Shaping a minibinder against Finegoldia dUTP diphosphatase

The starting design is a helical minibinder of 66 residues that lays its first helix across dUTP diphosphatase from Finegoldia, with support from its third helix. All structures here, and all gains, losses and ties in binding, are computed rather than measured.

Target sequence: MKYFTEKHNLKVGTKDSAGIDLPACLDEKTTVKAKEYVDINTKIHVEIPQGCFGMVVPRSSIGTKKHLALQNTVGIIDSDYRGAIKLKFFNYGNENIAIEDGEYVAQMIIVPYTSVDLQKVDTLNELSETERGAGGFGSTNR

Starting binder sequence: SDDDDRFARVRARINLLMAYMVKGEKEKAEEMLKIIRREIPKLNSKNRAEAERLLEQAQKIIAAIS

The two are predicted to dock like this:
């Protein structure tokens, strides 16, 4: 996958990590007050393959050590997006924390997806029947 | 509010669930899921509904990438 960066490189995880690490690109160390949001620009631009999307989640250390959580829980980067990847974190902790320039704060996975054409039906019986039916998770019979 | 603060902590735990699954830390992810399921019923109706939606979304994504 081609990428462009203004400053910090992407970092590929180890064998046991599926994520591509995303850096914070800051002019200086940034303090995030407790119970406040911060906008982080990675200044990374990517060429995600057609038929895929980029799924962005925090690194676990950012959640456990700095008490930062992504506002949307999961970021979605479309395959035609060429802008900088931007992140919005919330400090859910009780202490102010600092983010350093070049610190890896999030990770991205490339995920294939299936396109579908939507067809609205007028009645429920126009849907195919299954063993699960309307029963929800864990209700499937053999 | 206190309920909004509880919701923010539940959202953060869903974030950690996703991060652990991506990292392959299955035991930590399972522990986090147990905590999330215990905490969601403590939320008011509005925040509970949103937390349940976020958890369902996360679980569908986890199933899709597993």
């Amino acid at each position: 996958m081609k990428y462009f960066t203004e400053k910090h490189n992407l970092k590929v995880g180890t064998k046991d990590s599926a994520g591509i690490d995303l850096p914070a690109c800051l002019d200086e160390k940034t303090t995030v007050k407790a119970k406040e949001y911060v906008d982080i620009n990675t200044k990374i631009h990517v060429e995600i393959p057609q038929g895929c999307f980029g799924m962005v989640v925090p690194r676990s250390s950012i959640g456990t050590k700095k008490h930062l959580a992504l506002q949307n829980t999961v970021g979605i980067i479309d395959s035609d997006y060429r802008g900088a990847i931007k992140l919005k974190f919330f400090n859910y902790g009780n202490e102010n924390i600092a983010i350093e320039d070049g610190e890896y704060v999030a990770q991205m996975i490339i995920v294939p997806y299936t396109s579908v054409d939507l067809q609205k039906v007028d009645t429920l019986n126009e849907l195919s029947e299954t063993e699960r039916g309307a029963g929800g998770f864990g209700s499937t019979n053999r | 509010s206190d309920d909004d603060d509880r919701f923010a902590r539940v959202r953060a735990r869903i974030n950690l669930l996703m991060a652990y699954m991506v990292k392959g830390e299955k035991e930590k992810a399972e522990e986090m899921l147990k905590i999330i399921r215990r905490e969601i019923p403590k939320l008011n109706s509005k925040n509970r509904a949103e937390a349940e939606r976020l958890l369902e979304q996360a679980q569908k994504i986890i199933a899709a990438i597993s």

At one end of helix 1, binder Asp5 forms a salt bridge with target Lys35, while binder Ala8 and Ala12 rest against target Phe90 and Tyr92. In the middle, binder Asn15 hydrogen-bonds to the backbone of target Leu70, and binder Leu16, Ala19 and Tyr20 gather around target Ser60. Binder Met18 and Val22, with Ile61 and Ile65 from helix 3, cover a hydrophobic target patch made of Met55, Val57, Val74, Ile109 and Val111. Each new design is made from the best one so far, called the reference, and compared with it.

The first design carries Ala8→Phe and Lys23→Tyr, both in helix 1. Judged against the reference, its predicted hold on the target is looser. Binder Ala8 sits against target Phe90, and binder Lys23 only grazes target Asp16 and Ser60. With aromatic rings at both positions, the binder cannot be placed reliably. Crowding is plausible, but neither substitution can be singled out.

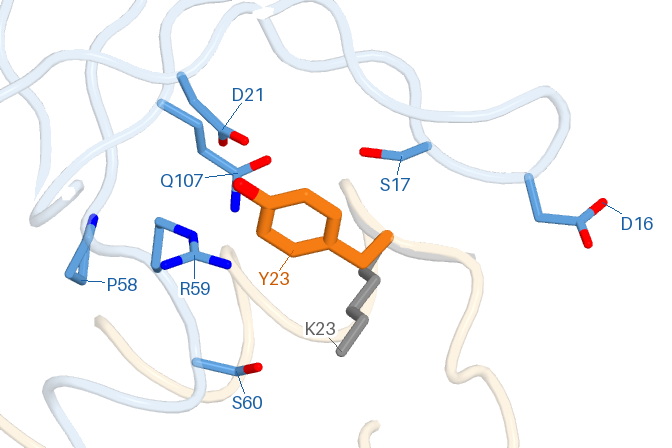
Lys23→Tyr is overlaid on the reference pose, with the old side chain gray, the new one orange, and target residues including Asp16, Ser60 and Gln107 blue. Each close-up shows one of several predicted models, with close polar atoms joined by dashes; the discussion ignores those that don't recur across predictions.

After Asp5→Gly and Val22→Tyr, at opposite ends of helix 1, the computed affinity is lower. Glycine cannot keep the salt bridge to target Lys35, and tyrosine may be too large for valine's place against target Val57, Gln107 and Ile109. No dependable bound structure emerges to show which matters more.

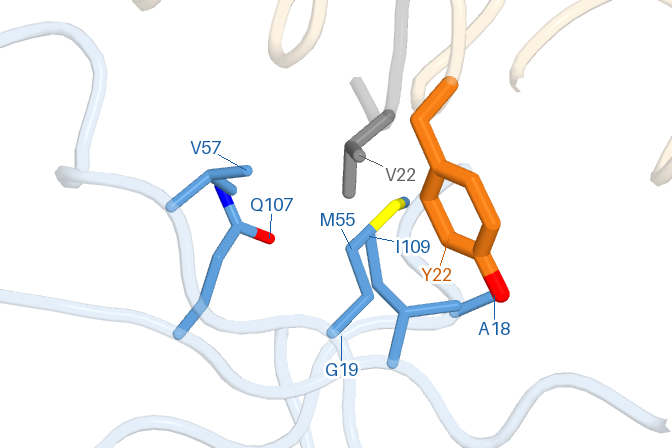
Val22→Tyr is shown beside target Val57, Gln107 and Ile109.

Should Val22→Met and Ile61→Val be made, recognition of the target is expected to deteriorate. Both original residues cover the hydrophobic patch, binder Val22 at target Val57 and Ile109, and binder Ile61 at target Met55 and Val74. Lengthening one while shortening the other may spoil the fit, although the new contacts are uncertain.

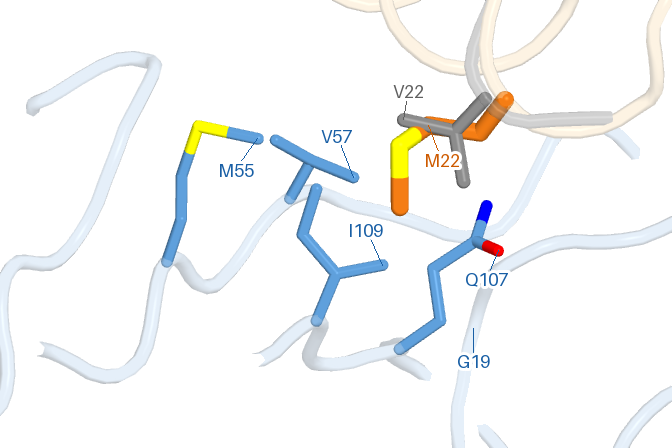
Val22→Met is shown near target Met55, Val57 and Ile109.

It seems from the prediction that Arg9→Gly and Leu16→Val, placed in helix 1 of the reference, are unfavorable to binding. Removing binder Arg9 should ease repulsion from target Lys35, but glycine tends to destabilize helices, and valine lacks leucine's reach toward target Ser60, Gly63 and Thr64. Either cost could outweigh the relief, and the design finds no convincing placement.

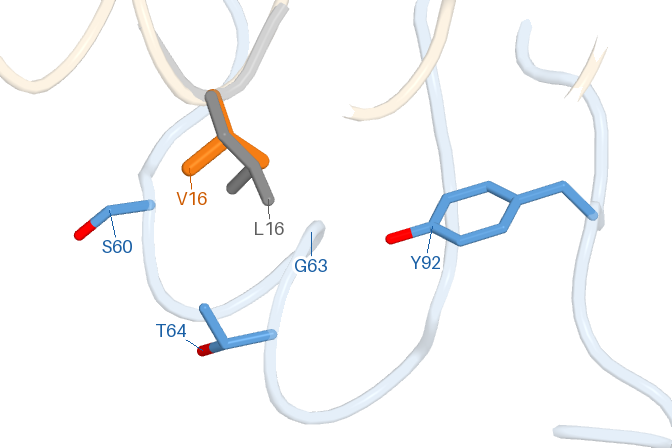
Leu16→Val is overlaid on the reference pose near target Ser60, Gly63 and Thr64.

Per the model, Lys23→Glu with Gly24→Ile greatly boosts affinity. Where lysine made only glancing contact, binder Glu23 hydrogen-bonds to the backbone and side chain of target Ser60 and to target Gln107. A carboxylate accepts hydrogen bonds, which lysine's ammonium group cannot, and this probably suits the site. In the adjoining loop, binder Ile24 meets target Asp16 and Ser17, where glycine had no lasting contact. Binder Val22 also gains a backbone-to-backbone hydrogen bond with target Ala18. Both substitutions pass into the new reference.

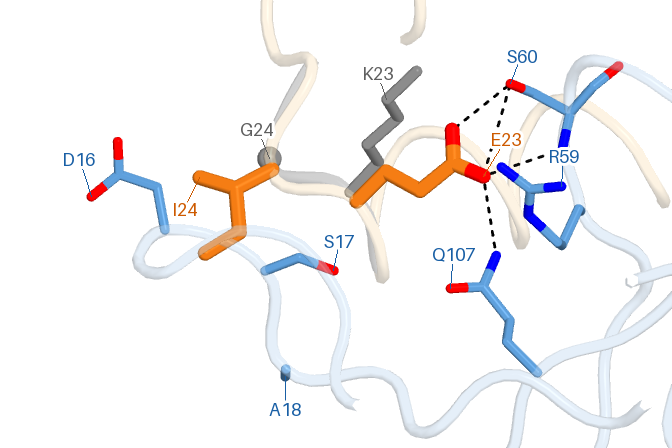
Lys23→Glu and Gly24→Ile are shown with target Asp16, Ser17, Ser60 and Gln107.

The Val22→Ile design has lower predicted affinity than this reference. Isoleucine still touches target Val57, Gln107 and Ile109, but the backbone hydrogen bond to target Ala18 is gone. The extra carbon may hold the two backbones apart, so that even a conservative change has a cost.

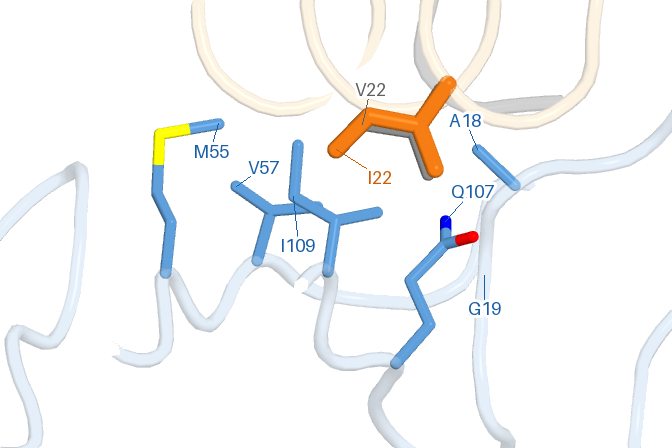
Val22→Ile is shown among target Ala18, Val57, Gln107 and Ile109.

With Ala19→Leu and Tyr20→Gln in helix 1, the modelled hold on the target is far looser than the reference's. Both original side chains lie against target Ser60, and the altered binder has no trustworthy pose. Leucine may overfill alanine's space, or glutamine may be a poor substitute for the broad tyrosine ring.

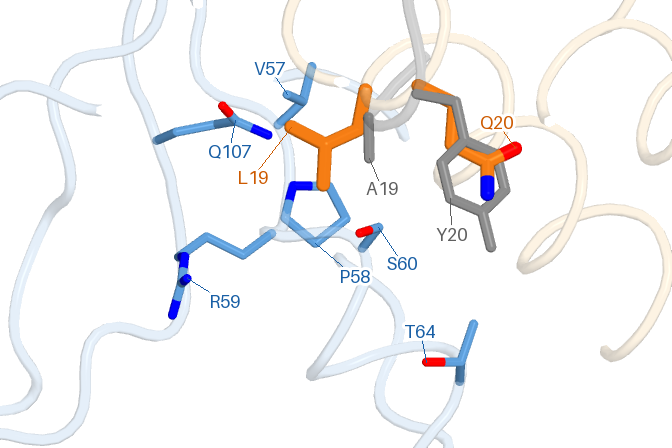
Ala19→Leu and Tyr20→Gln are overlaid on the reference pose near target Pro58, Arg59 and Ser60.

After Asp5→Leu and Ala19→Glu, the predicted affinity is far lower. Leucine cannot pair with target Lys35 as aspartate does, and glutamate brings bulk and charge to where a methyl group met target Ser60. Either could explain the loss, and the complex is too uncertain to decide between them.

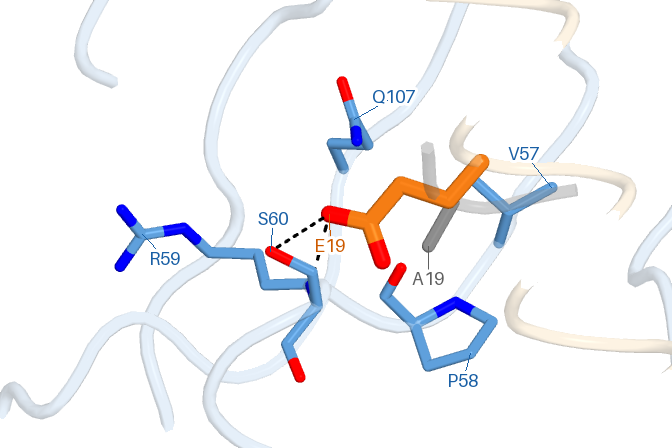
Ala19→Glu is shown beside target Val57, Pro58 and Ser60.

Should Ala12→Gly and Tyr20→Phe be made together, recognition is predicted to deteriorate sharply. One removes the methyl group resting on target Tyr92, and the other takes the hydroxyl from the ring beside target Ser60. Small as these deletions are, no reliable binding arrangement remains, and this design alone cannot apportion the loss.

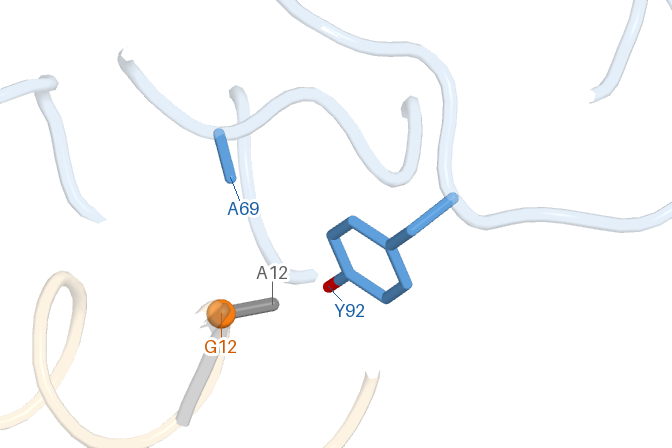
Ala12→Gly is overlaid on the reference pose near target Ala69 and Tyr92.

In the computation, Asn15→Thr proves strongly unfavorable to binding. In the reference, binder Asn15 lies against target Pro58 and Ala69 and hydrogen-bonds to the backbone of target Leu70. Threonine keeps only the Pro58 contact. Although it is also polar, its shorter, branched side chain probably cannot reach that backbone.

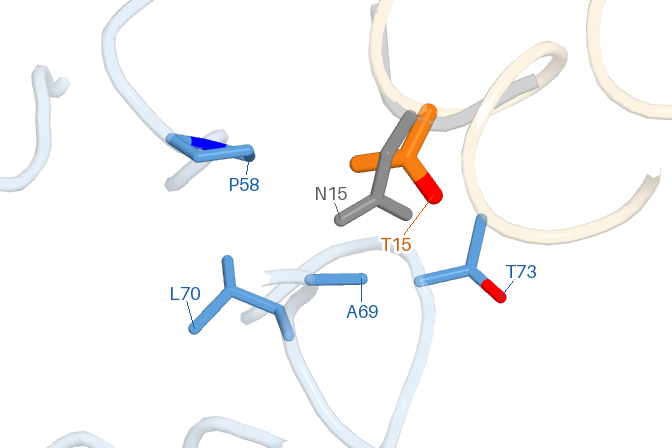
Asn15→Thr is shown with target Pro58, Ala69, Leu70 and Thr73.

Per the model, Asn15→Tyr greatly lowers affinity. The binder no longer settles into a credible pose, plausibly because the ring cannot fit where the amide bonded to target Leu70. With threonine and tyrosine both failing, the position appears to need a particular length and geometry as well as a hydrogen-bonding group.

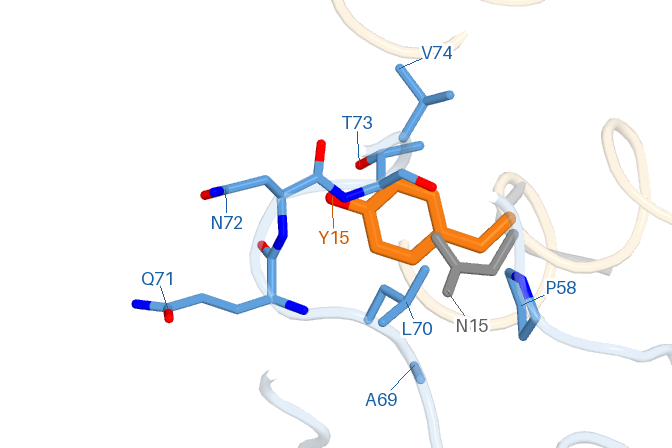
Asn15→Tyr is overlaid on the reference pose near target Pro58, Leu70 and Thr73.

The Ala12→Ile design has far lower computed affinity than the reference. Isoleucine keeps alanine's contact with target Tyr92 and adds target Ala69, so the contacts alone do not explain the loss. A bulky, branched side chain may keep helix 1 from seating closely.

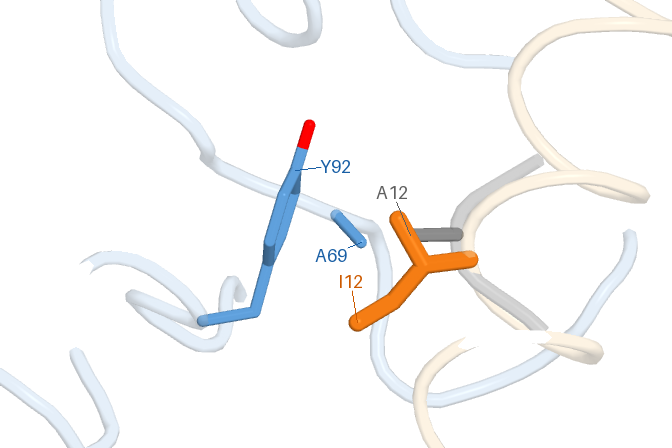
Ala12→Ile is shown beside target Ala69 and Tyr92.

Judged against the reference, a design with Ile24→Gly and Ile65→Val has a predicted hold that is neither firmer nor looser. Back as glycine, binder position 24 loses target Ser17 and merely brushes target Asp16. Binder Val65 keeps target Val111 but loses target Ile109. These contacts seem dispensable, which suggests that Glu23 supplied much of the earlier gain, though it is never tested alone. The reference keeps both isoleucines.

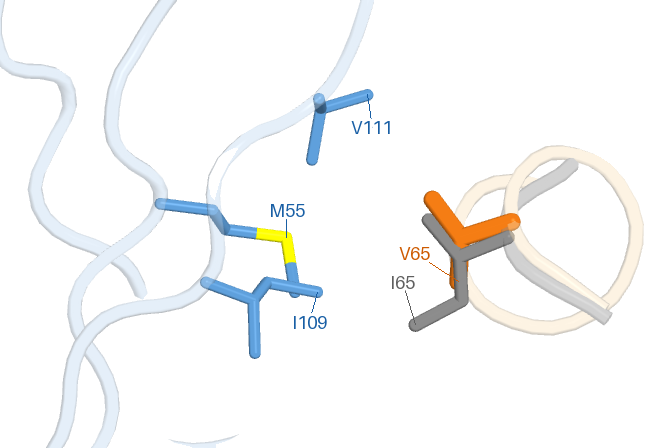
Ile65→Val is shown near target Met55, Ile109 and Val111.

After Ala19→Ser and Tyr20→Phe, the expected affinity is far lower. Of these neighbors of target Ser60, one gains a hydroxyl and the other loses one, and the bound position becomes uncertain. Serine may bury a polar group without a partner, while the recurrence of Phe20 in a large loss casts suspicion on it too.

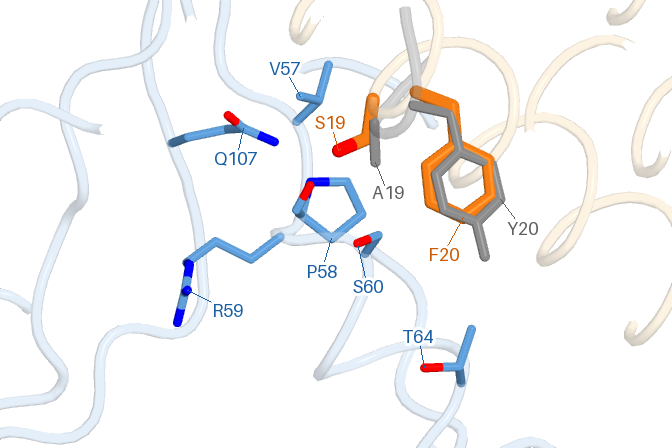
Ala19→Ser and Tyr20→Phe are overlaid on the reference pose near target Pro58, Ser60 and Thr64.

Should Ile65→Leu be made, recognition is predicted to continue essentially unaltered. Leucine retains isoleucine's contacts with target Ile109 and Val111 and also reaches target Met55. This end of helix 3 seems to accept several aliphatic shapes, and the reference stays as it is.

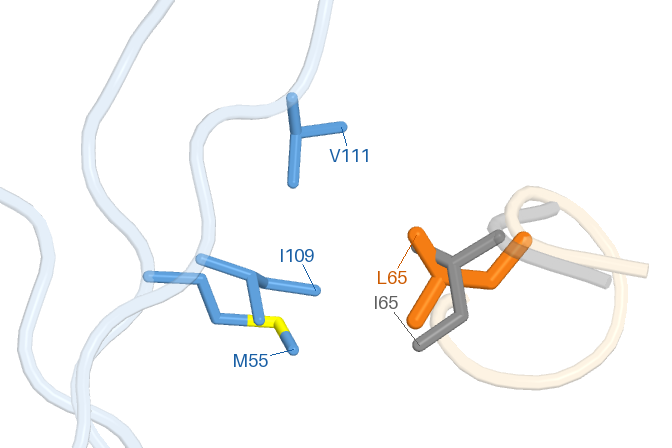
Ile65→Leu is shown with target Met55, Ile109 and Val111.

Placed alone in the reference, Ala12→Gly comes out as favorable to predicted binding. Alanine rested on target Tyr92, whereas glycine scarcely reaches target Ala69 and Tyr92, so added packing at this position does not explain the gain. The order of glycine, alanine, then isoleucine suggests that less bulk lets the helix seat better. The result also points to Tyr20→Phe as the source of the loss when the two were combined. Gly12 joins Glu23 and Ile24 in the new reference.

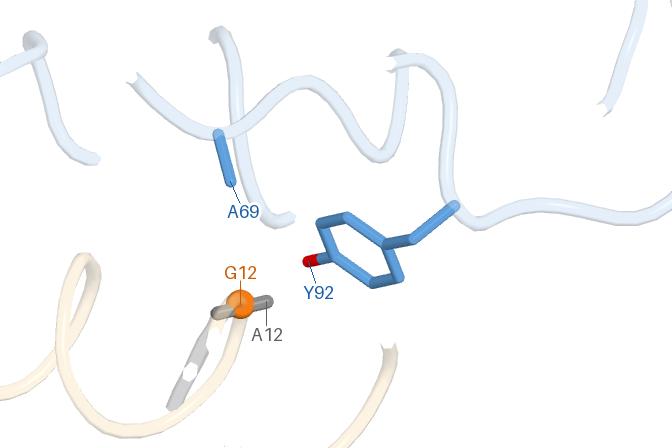
Ala12→Gly is shown beside target Ala69 and Tyr92.

Per the model, Leu16→Ala sharply lowers affinity. Binder Leu16 spans target Ser60, Gly63 and Thr64, and without it no well-defined complex is predicted. Alanine favors helices, so lost packing is the likelier cause, which also fits the earlier loss in the design containing Val16.

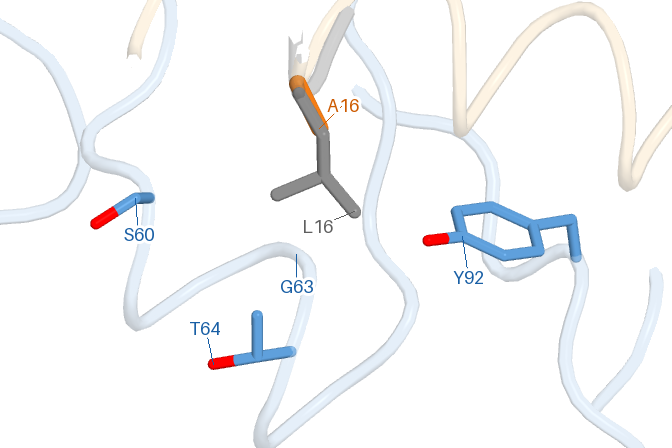
Leu16→Ala is overlaid on the reference pose near target Ser60, Gly63 and Thr64.

The design with Leu54→Ile and Ile65→Arg, both in helix 3, has lower predicted affinity than the reference. Binder position 54 only skims target Thr73 in either form. Binder Arg65 touches target Ile109 in place of Val111, and binder Arg11 gains a hydrogen bond to the backbone of target Gln71. A charge on the hydrophobic patch may cost more than that bond returns, although Ile54 could also contribute.

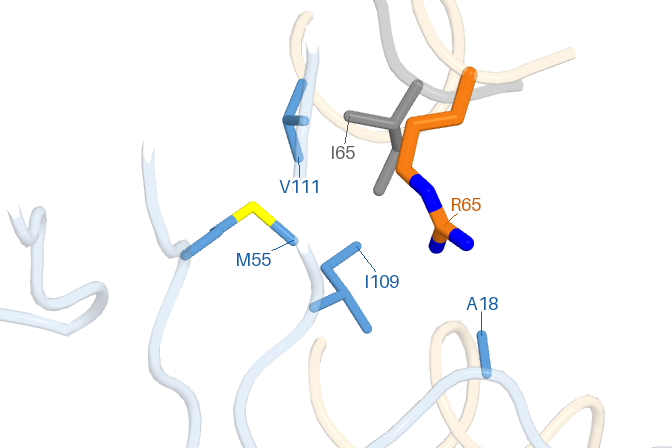
Ile65→Arg is shown near target Met55, Ile109 and Val111.

The best design overall therefore carries Ala12→Gly, Lys23→Glu and Gly24→Ile. It is predicted to bind far better than the starting design, and its interface is modelled with confidence.

Final binder sequence: SDDDDRFARVRGRINLLMAYMVEIEKEKAEEMLKIIRREIPKLNSKNRAEAERLLEQAQKIIAAIS

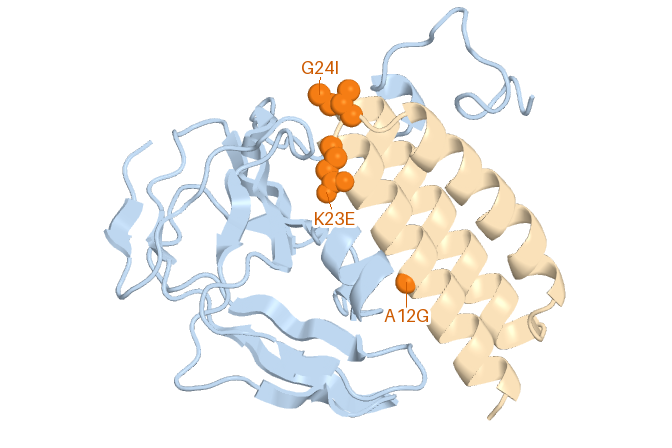
The whole final complex shows the target in pale blue and the binder in pale orange, with side chains that differ from the start as orange spheres.

For this target, the predictions favor a closely seated first helix with well-placed polar groups: binder Asn15 for the backbone of target Leu70, and binder Glu23 for target Ser60 and Gln107. Around target Ser60, they favor a binder with leucine's reach at 16, a small alanine at 19 and tyrosine with its hydroxyl at 20, though the evidence at 19 and 20 comes from paired substitutions. Binder position 12 does best as glycine and position 22 as valine. Binder Asp5, Ala8 and Ile61 are worth retaining, again on paired evidence, while binder Met18 covers the hydrophobic patch but is untested.

The edges appear more forgiving, since binder position 65 accepts isoleucine, leucine or valine, and binder Ile24 makes no steady contact in the final complex. The predictions argue against extra bulk at binder positions 12, 19 and 22, against replacing Asn15 or trimming Leu16 or Tyr20, and probably against a charge at 65. Throughout, they favor a side chain that fits its space over one that simply touches more of the target.